# Nanobody variants against a bacterial HD-GYP domain protein

The target is a bacterial HD-GYP domain-containing protein: MEVERTLFRKYVVHSLNDLKSRCNYLFSHCLNVSNITVSIGKRLDNGQVELNALELAGILHDIGKTRICSEILNKTGELTSDEWQTIKRHPEIGYVMLVNIEGMSKIAEGILFHHEQYDGSGYPLGLKGGQIPLFSRIIAVADAYDAMTANRPYRKKMTSKAAIEELIRCSGRQFDPEIVKVFLQAYNNHEIMYTM

The starting nanobody, numbered sequentially like the target: QVQLVETGGGLVQPGGSLRLSCAASGFNFGDSGMGWARQVPGKGLEWVSYINYRGTASYQDSVKGRFTISRDNAKSTVYLQMNSLKPEDTAVYYCATERYYAYEPRPRRSWGQGTQVTVSS

Here is the predicted structure of the unmutated complex.
């Protein structure tokens, strides 16, 4: 038990350090997503959400990108469709990296489906509505908000106001409307940390 | 600056044919996917056809076998050959491109101004 826990920590720490070294913005992105997902989770029913697991799912949601070729991952220009398909595998890769670690199956499932869209137009399986795990629905909102408001290479960030308008526009389609509602409540109560 | 300019729309009888063209500029056309969508009167915007950078095409079920999308990378132009046209194909047709970036979780999409296709007796 203690040896397994120590080995797990080393694996997670090495994987996150690899992500940081491979792609500078992804480490802070994962930390921001984790903070936002926990803020959403705190406002949901406490009996339904394990906040420690949600925090870890947010940190690890992009861990599968450690297995994507650095040339593709760090490409600044337009991707070909094949390169995009390679990027789209990161939820499945992240799932495989974590699913057989004791205690991580719920986190791995949350990561696997974090790009599913509420209307069924997402990936990898095209799950719709309540078929999408709660962790995945929470991560999807947090991931999108950070992606819109954080500095990224070769584009300007959106204002928080513009990002919120986009979340609202996509509510019920890309995003679970209940999760968007809860995010807005947390945001309006100054519980969402702005990306710097 | 991305620019997409559609031509080739017009009035045609049921069963007739039209060929739409979309001239593209301001982005790397050879690496981008191209597509067509349409705004049917009284309905929302709907996808019609898509062609990836390698030339692999896909179609909405209602147009399969009647419409053919193609691309000419030397001219930075995408085409939609529309055969066996029906009144329900009446719409404004928009050319679109999707561009993918490693640092963006969603594709960037740009649209042309549209061209009217009217299928009427």
């Amino acid at each position: 038990m203690e040896v397994e826990r120590t080995l797990f920590r080393k694996y997670v720490v090495h994987s996150l350090n690899d992500l940081k070294s491979r792609c500078n913005y992804l480490f802070s992105h994962c930390l921001n997503v984790s903070n936002i997902t926990v803020s959403i989770g705190k406002r949901l029913d406490n009996g339904q959400v394990e906040l420690n697991a949600l925090e870890l799912a947010g940190i690890l949601h992009d861990i599968g990108k450690t297995r994507i070729c650095s040339e593709i991952l760090n490409k600044t220009g337009e991707l070909t469709s094949d390169e995009w398909q390679t990027i789209k595998r990161h939820p499945e890769i992240g799932y495989v990296m974590l699913v057989n670690i004791e205690g991580m199956s719920k986190i791995a499932e949350g990561i696997l489906f974090h790009h599913e869209q509420y209307d069924g137009s997402g990936y990898p399986l095209g799950l719709k509505g309540g078929q999408i795990p709660l962790f995945s629905r929470i991560i999807a909102v947090a991931d999108a908000y950070d992606a819109m408001t954080a500095n990224r290479p070769y584009r300007k960030k959106m204002t928080s106001k513009a990002a919120i308008e986009e979340l609202i526009r996509c509510s019920g389609r890309q995003f679970d409307p209940e999760i968007v509602k809860v995010f807005l409540q947390a945001y309006n109560n100054h519980e969402i940390m702005y990306t710097m | 600056q991305v620019q997409l300019v559609e031509t080739g729309g017009g009035l045609v009888q049921p069963g007739g044919s039209l060929r739409l063209s979309c001239a593209a500029s301001g982005f790397n056309f050879g690496d981008s996917g191209m597509g067509w969508a349409r705004q049917v009167p009284g309905k929302g915007l709907e996808w019609v056809s898509y062609i990836n950078y390698r030339g692999t095409a896909s179609y909405q079920d209602s147009v399969k076998g009647r419409f053919t999308i193609s691309r000419d990378n030397a001219k930075s132009t995408v085409y939609l050959q529309m055969n066996s046209l029906k009144p329900e194909d009446t719409a404004v047709y928009y050319c679109a491109t999707e561009r993918y970036y490693a640092y963006e979780p969603r594709p960037r999409r740009s649209w042309g101004q549209g061209t009217q296709v009217t299928v009427s007796s």

All structures and binding changes here are computed predictions, not experimental observations.

## CDR1 and CDR3 near the target's L79 and W84

Y100R/Y103E, both in the binder's CDR3, lowers computed binding. In the starting design, Y100 lies against the target's L79 and W84, with a backbone hydrogen bond to L79. Y103 rests on the target's Y25, T76, Y154 and R155. With both tyrosines replaced, the model finds no reliable binding mode, and the loss can't be assigned to either swap. The starting design remains the baseline.

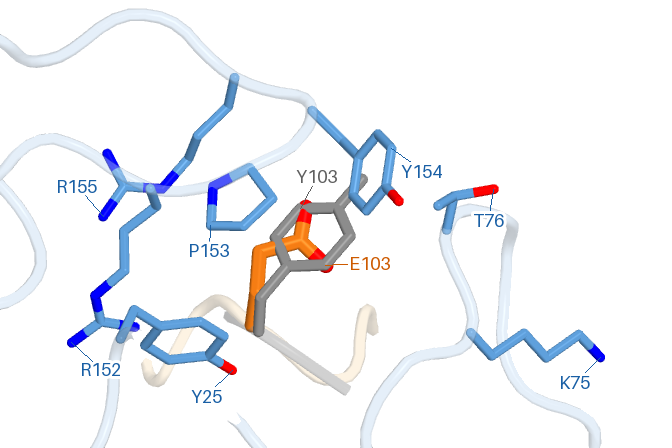
Y103E near the target's Y25, T76, Y154 and R155, with the old side chain gray, the new one orange and target residues blue. Throughout, dashed lines are the polar contacts of just the one model drawn; the text counts only contacts that most of the models share.

With D31I/Y100R, predicted affinity increases. CDR1's D31 touches only the target's T80, whereas I31 meets L79, S81 and W84, a plausible home for a hydrophobic side chain. R100 keeps the backbone bond to L79 and the contact with W84.

The whole nanobody also shifts. Its W47 reaches the target's R173 and its Y50 reaches S121 and R173, while its Y53 leaves S81 and D82. The gain could come from either swap or from their joint effect on the pose, and both enter the baseline.

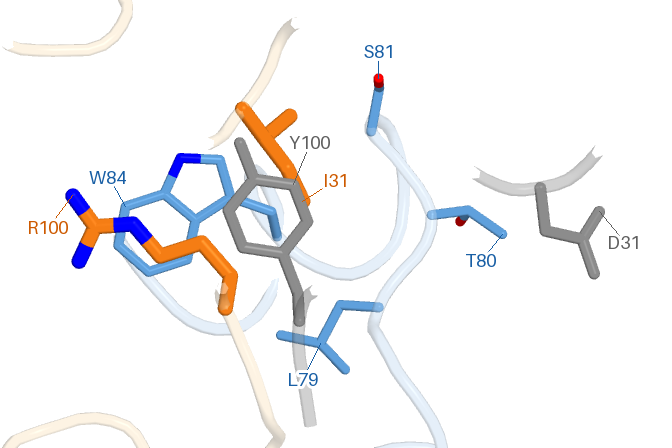
D31I/Y100R beside the target's L79, T80, S81 and W84.

## CDR2 and the middle of CDR3

N52E/A102P is predicted to weaken binding sharply, so neither swap is kept. In the baseline, CDR2's N52 hydrogen-bonds to the backbone of the target's S121, and CDR3's A102 sits against the target's L73. The variant has no dependable pose. Glutamate lacks asparagine's hydrogen-bond donor and proline restricts the backbone, so either could be responsible.

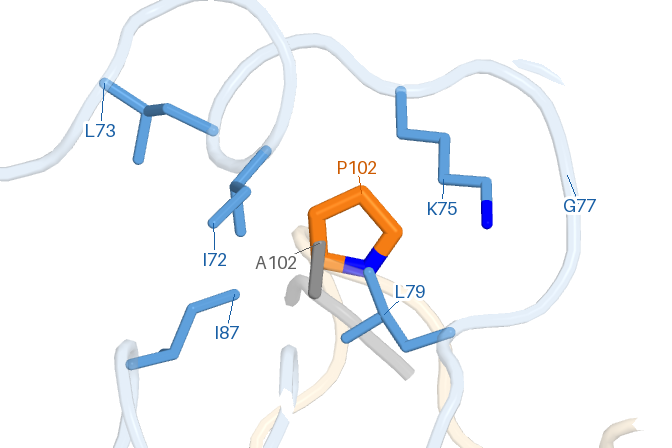
A102P among the target's I72, L73, K75 and L79.

E104Q sends computed binding far down and is dropped. The binder's E104 has no consistent target contact in this baseline, yet the glutamine version can't be placed with confidence. The swap removes a negative charge while barely changing shape, which hints that charge matters here, but the contacts don't explain the result.

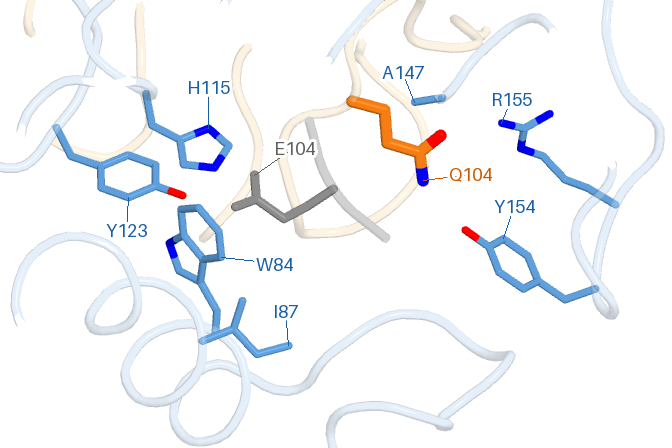
E104Q laid onto the baseline pose, near the target's W84, H115, Y123 and R155.

Y103R leaves predicted affinity about the same. The binder's Y103 lies against the target's Y25, R152 and Y154. Arginine keeps Y25 and Y154, adds N74, K75 and T76, and makes backbone hydrogen bonds with Y25 and R152. The binder's A102 also picks up the target's L79. The added contact may be offset by putting a positive charge among basic residues. The baseline keeps its tyrosine.

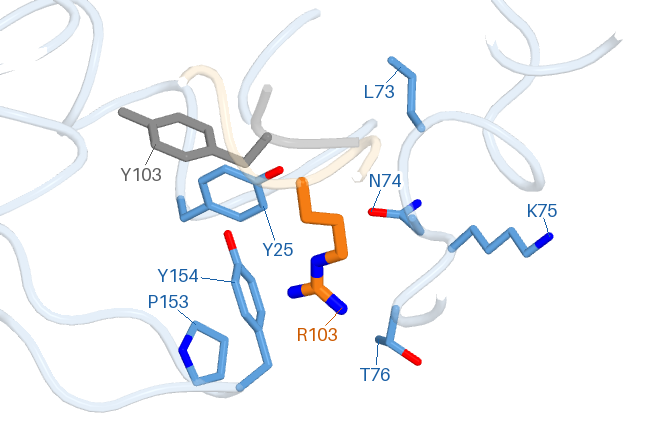
Y103R beside the target's Y25, N74, K75, T76 and Y154.

## CDR3 along the target's E166 and R155

R106Y is expected to help, and it joins the baseline. The binder's R106 touches the target's M148 but sits close to R155, another positive charge. Tyrosine keeps M148, adds A144 and E166, and hydrogen-bonds to E166, while the binder's Y103 gains contact with the target's T76. The likely benefit is that a neutral ring covers this partly nonpolar helical surface without the repulsion.

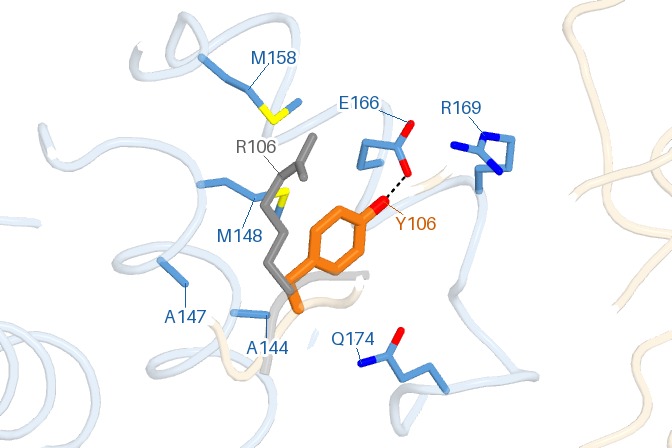
R106Y against the target's A144, M148 and E166.

The same swap three residues along, R109Y, is far inferior by the score and is discarded. The binder's R109 forms a salt bridge with the target's E166, although the target's R169 and R173 are also close. With tyrosine there, no convincing pose emerges. The salt bridge is probably worth more than the neighboring positive charges cost.

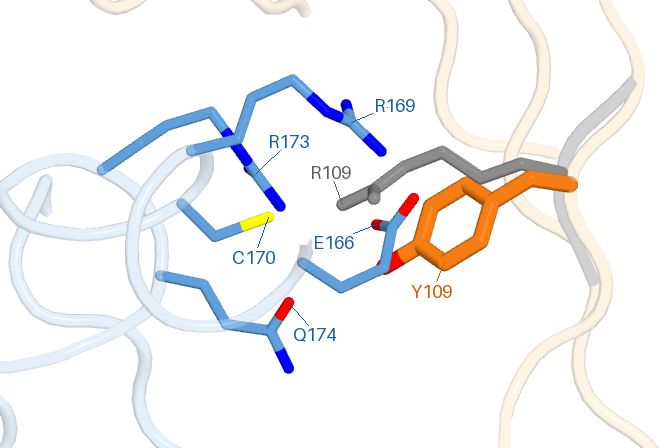
R109Y laid onto the baseline pose, facing the target's E166, R169 and R173.

Y103E, this time alone, raises computed binding and is carried forward. The tyrosine contacts the target's Y25 and T76, whereas glutamate lies against A147 and R152 and forms salt bridges with both R152 and R155. The binder's E104 gives up its own bridge to R155, and its P105 gains a backbone hydrogen bond to the target's Q174.

Pairing an acid with two arginines is a plausible source of the gain. This swap was also part of the unfavorable first variant, which lacked I31 and Y106, so its value seems to depend on the surrounding design.

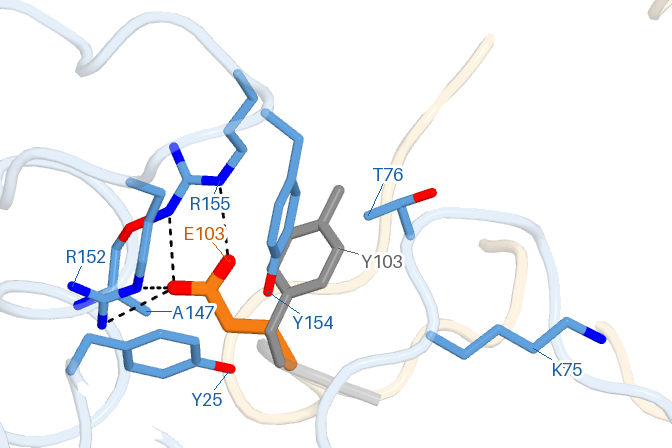
Y103E with the target's Y25, T76, A147, R152 and R155.

## The three CDRs around the target's 80s helix and nearby loops

Predicted affinity decreases with R54S/E104W, and the baseline stands. CDR2's R54 hydrogen-bonds to the backbone of the target's G122, while serine makes no lasting contact. The binder's E104 only grazes the target's K65, I87, H115 and Y123. Tryptophan settles against H115, but the bond from the binder's P105 to the target's Q174 disappears. Either swap may be at fault, though this is the second unfavorable variant to remove the acid at 104.

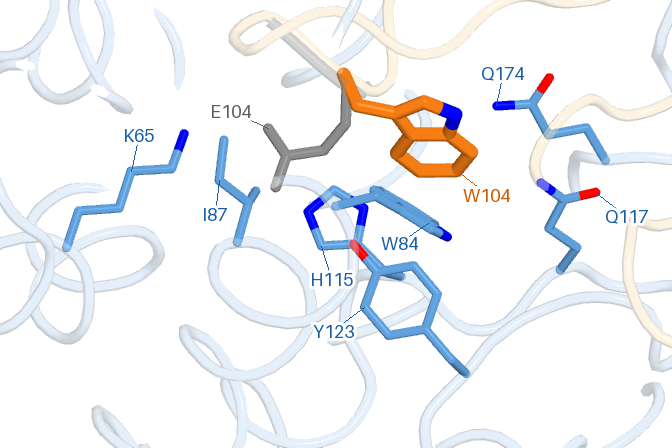
E104W among the target's K65, I87, H115 and Y123.

G30E makes no real difference to computed binding. CDR1's G30 has no regular partner on the target, and glutamate only brushes the target's S81. The binder's E104 gains contact with the target's W84, to no evident benefit. Position 30 seems to lie at the rim of the interface, and it stays glycine.

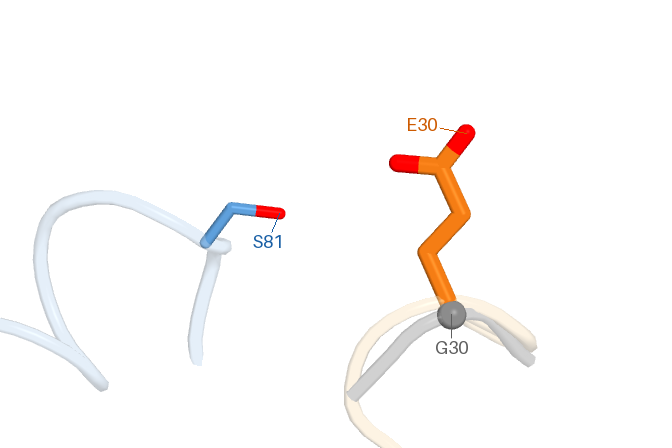
G30E near the target's S81.

R54K comes out about level by the score and isn't adopted. The binder loses arginine's hydrogen bond to the target's G122 backbone, and the lysine ends up near the target's K88, a like charge. Since neither change registers, that bond probably contributes little.

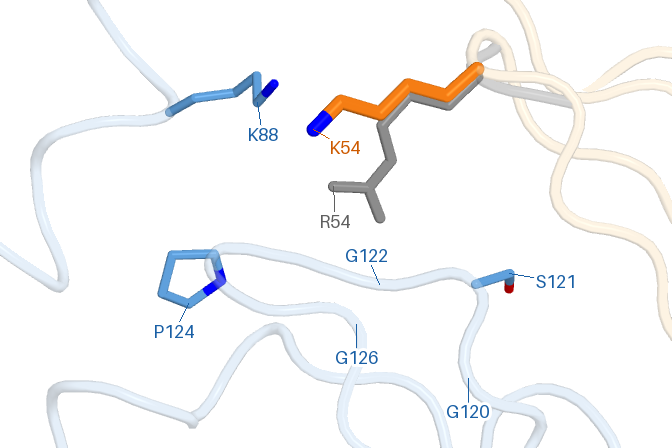
R54K near the target's K88, S121 and G122.

A102H is expected to hurt badly and is set aside. The binder's alanine fits against the target's L73. Histidine instead contacts K75 and Y154 and hydrogen-bonds to the K75 backbone.

Elsewhere, the binder's R100 loses its backbone bond to the target's L79, and its Y50 and S58 come away from S121 and D119. The binder's R99 gains a salt bridge with the target's E78, but its E103 moves near the acidic D62. The ring appears too large to fit without displacing the loop, and a preference for alanine would also fit the earlier proline variant.

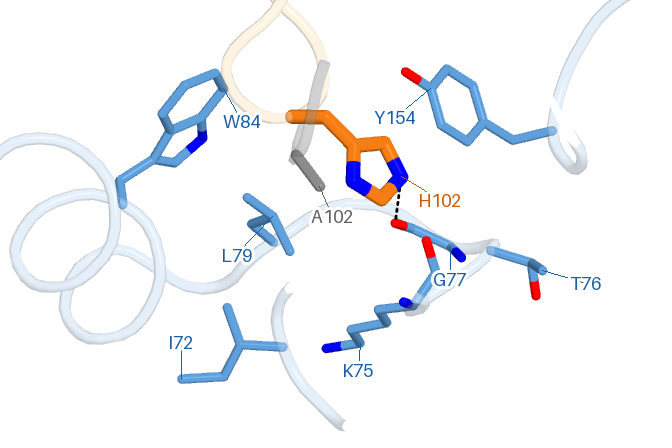
A102H beside the target's K75, L79 and Y154.

## CDR3 and CDR1 across the target's helices and E78 loop

P105G is predicted to strengthen binding and becomes part of the baseline. The binder's proline touches the target's H115 and D143 and has the backbone bond to Q174, while glycine only skims A144, A147 and M148.

The neighbors change too. The binder's E103 gains a hydrogen bond to the target's Y154, and its Y106 trades contact with E166 for R155. Farther off, its R54 comes near the target's K88. Glycine's flexibility may let residues 103 and 106 settle better, even as position 105 itself touches less.

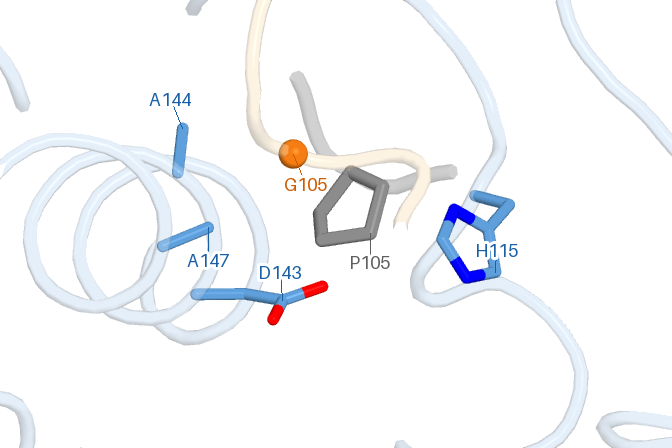
P105G near the target's H115, D143, A144 and A147.

Computed binding drops steeply with E98I, which is not retained. The binder's E98, early in CDR3, makes only glancing contact with the target's R173, yet the isoleucine variant has no trustworthy pose. So faint a contact doesn't account for the loss. The acid might help shape CDR3 or attract the target's arginines from a distance.

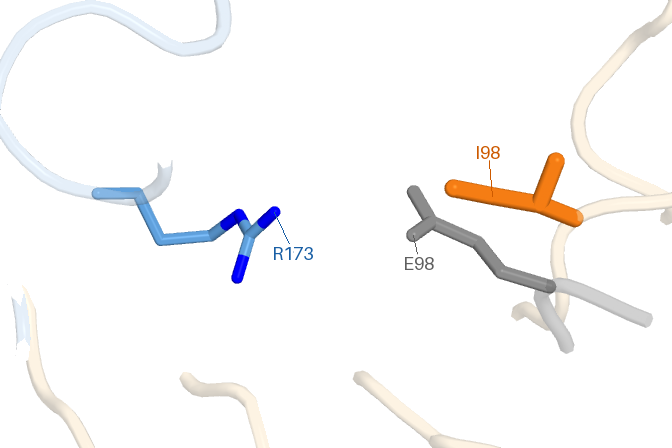
E98I laid onto the baseline pose, near the target's R173.

R100Y, which restores the starting residue, greatly decreases predicted affinity. Tyrosine keeps the backbone bond to the target's L79 and the contact with W84, and adds packing against L79, T80 and S81. However, the binder loses the N28 hydrogen bond to the target's S81, the Y101 contact with T76 and the E103 salt bridge with R155.

The ring may gain its local contacts by nudging the rest of the interface out of position. R100 stays, and this single swap shows that it matters in the current baseline.

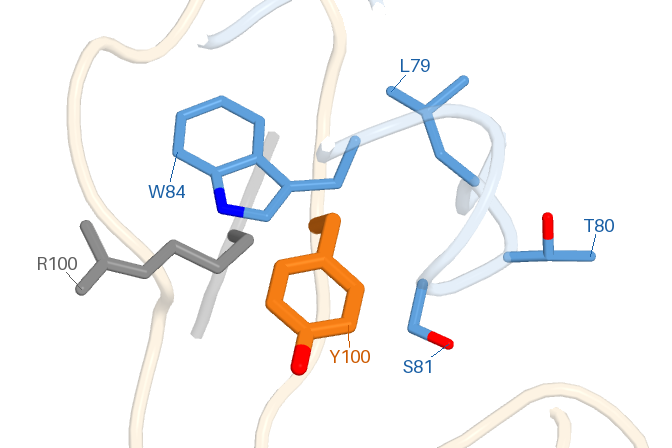
R100Y against the target's L79, T80, S81 and W84.

S32D is expected to hurt a great deal, so serine is kept. CDR1's S32 lies just within reach of the target's E78, and with aspartate the model can't settle on a pose. Repulsion between the two acids is the simplest reading: even a marginal contact can limit which charge fits.

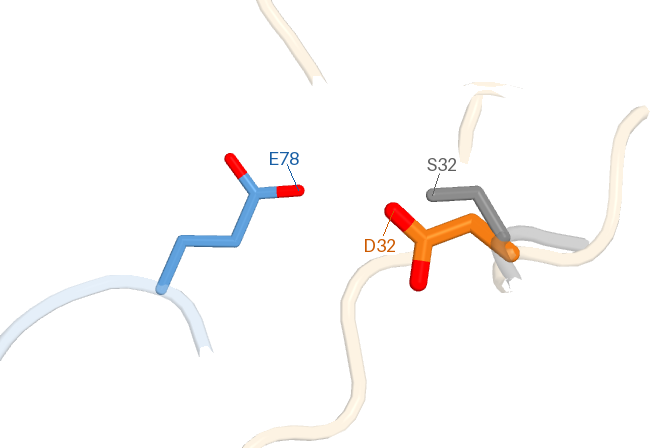
S32D laid onto the baseline pose, next to the target's E78.

Another reversion, Y106R, is predicted to weaken binding severely and is not taken up. By now the binder's Y106 lies against the target's A147, M148, R155 and M158 and hydrogen-bonds to the K156 backbone. Arginine leaves no credible pose. This agrees with R106Y, suggesting that the site prefers an uncharged ring to a positive charge beside R155.

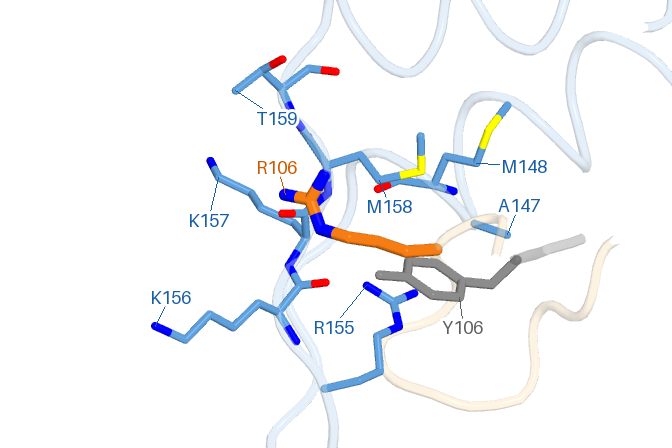
Y106R laid onto the baseline pose, among the target's A147, M148, R155, K156 and M158.

P107W is inferior by the score, and the proline stays. The binder's P107 contacts the target's M148, M158 and E166. Tryptophan keeps M148 and E166 and reaches Q174 and F175, but leaves M158. The binder's Y106 also loses M158 and its bond to K156, and its Y101 loses T76, while its R109 moves near the target's R173. The bulkier residue seems to unseat its neighbor, and new contacts by the binder's Y53 and E104 don't compensate.

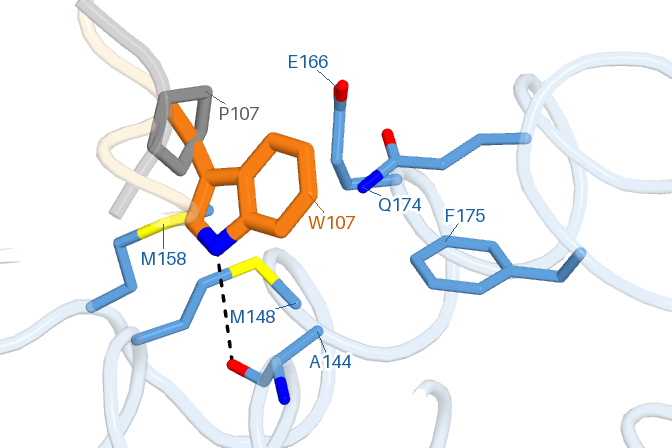
P107W with the target's M148, M158, E166, Q174 and F175.

## What this target wants from a binder

The best design carries D31I/Y100R/Y103E/P105G/R106Y. Its predicted affinity is far above that of the start, and its interface is modelled with confidence.

Its sequence: QVQLVETGGGLVQPGGSLRLSCAASGFNFGISGMGWARQVPGKGLEWVSYINYRGTASYQDSVKGRFTISRDNAKSTVYLQMNSLKPEDTAVYYCATERRYAEEGYPRRSWGQGTQVTVSS

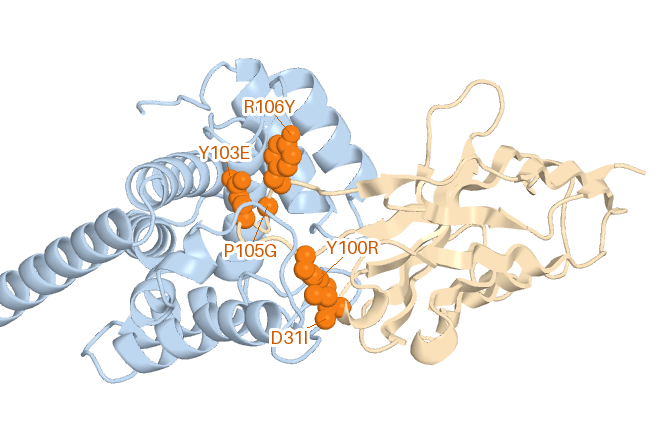
The final complex, with the target pale blue, the binder pale orange and side chains that differ from the start as orange spheres.

CDR3 carries most of the modelled interface. The predictions favor arginine at binder position 100, against the target's W84 and backbone-bonded to L79, and an acid at 103 to pair with the target's R152 and R155. They favor tyrosine at 106 and a compact proline at 107 over the target's M148 and M158, and arginine at 109 opposite E166. Small residues suit the positions in between: alanine at 102 and glycine at 105.

Outside CDR3, the binder's I31 meets the target's S81 and W84, its N52 and S58 hydrogen-bond to S121 and D119, and its W47 and Y50 rest on R173. None of these was tested alone. Position 30 tolerates glutamate and position 54 tolerates lysine.

The predictions argue against an acid at binder position 32, a positive charge at 106, and rings bulkier than the current residues at 102 and 107. They also disfavor tyrosine at 100 or 109 and replacing the acids at 98 and 104, though the contacts leave those last two unexplained. Extra contact at one position is a poor trade when it costs the hydrogen bonds and salt bridges around it.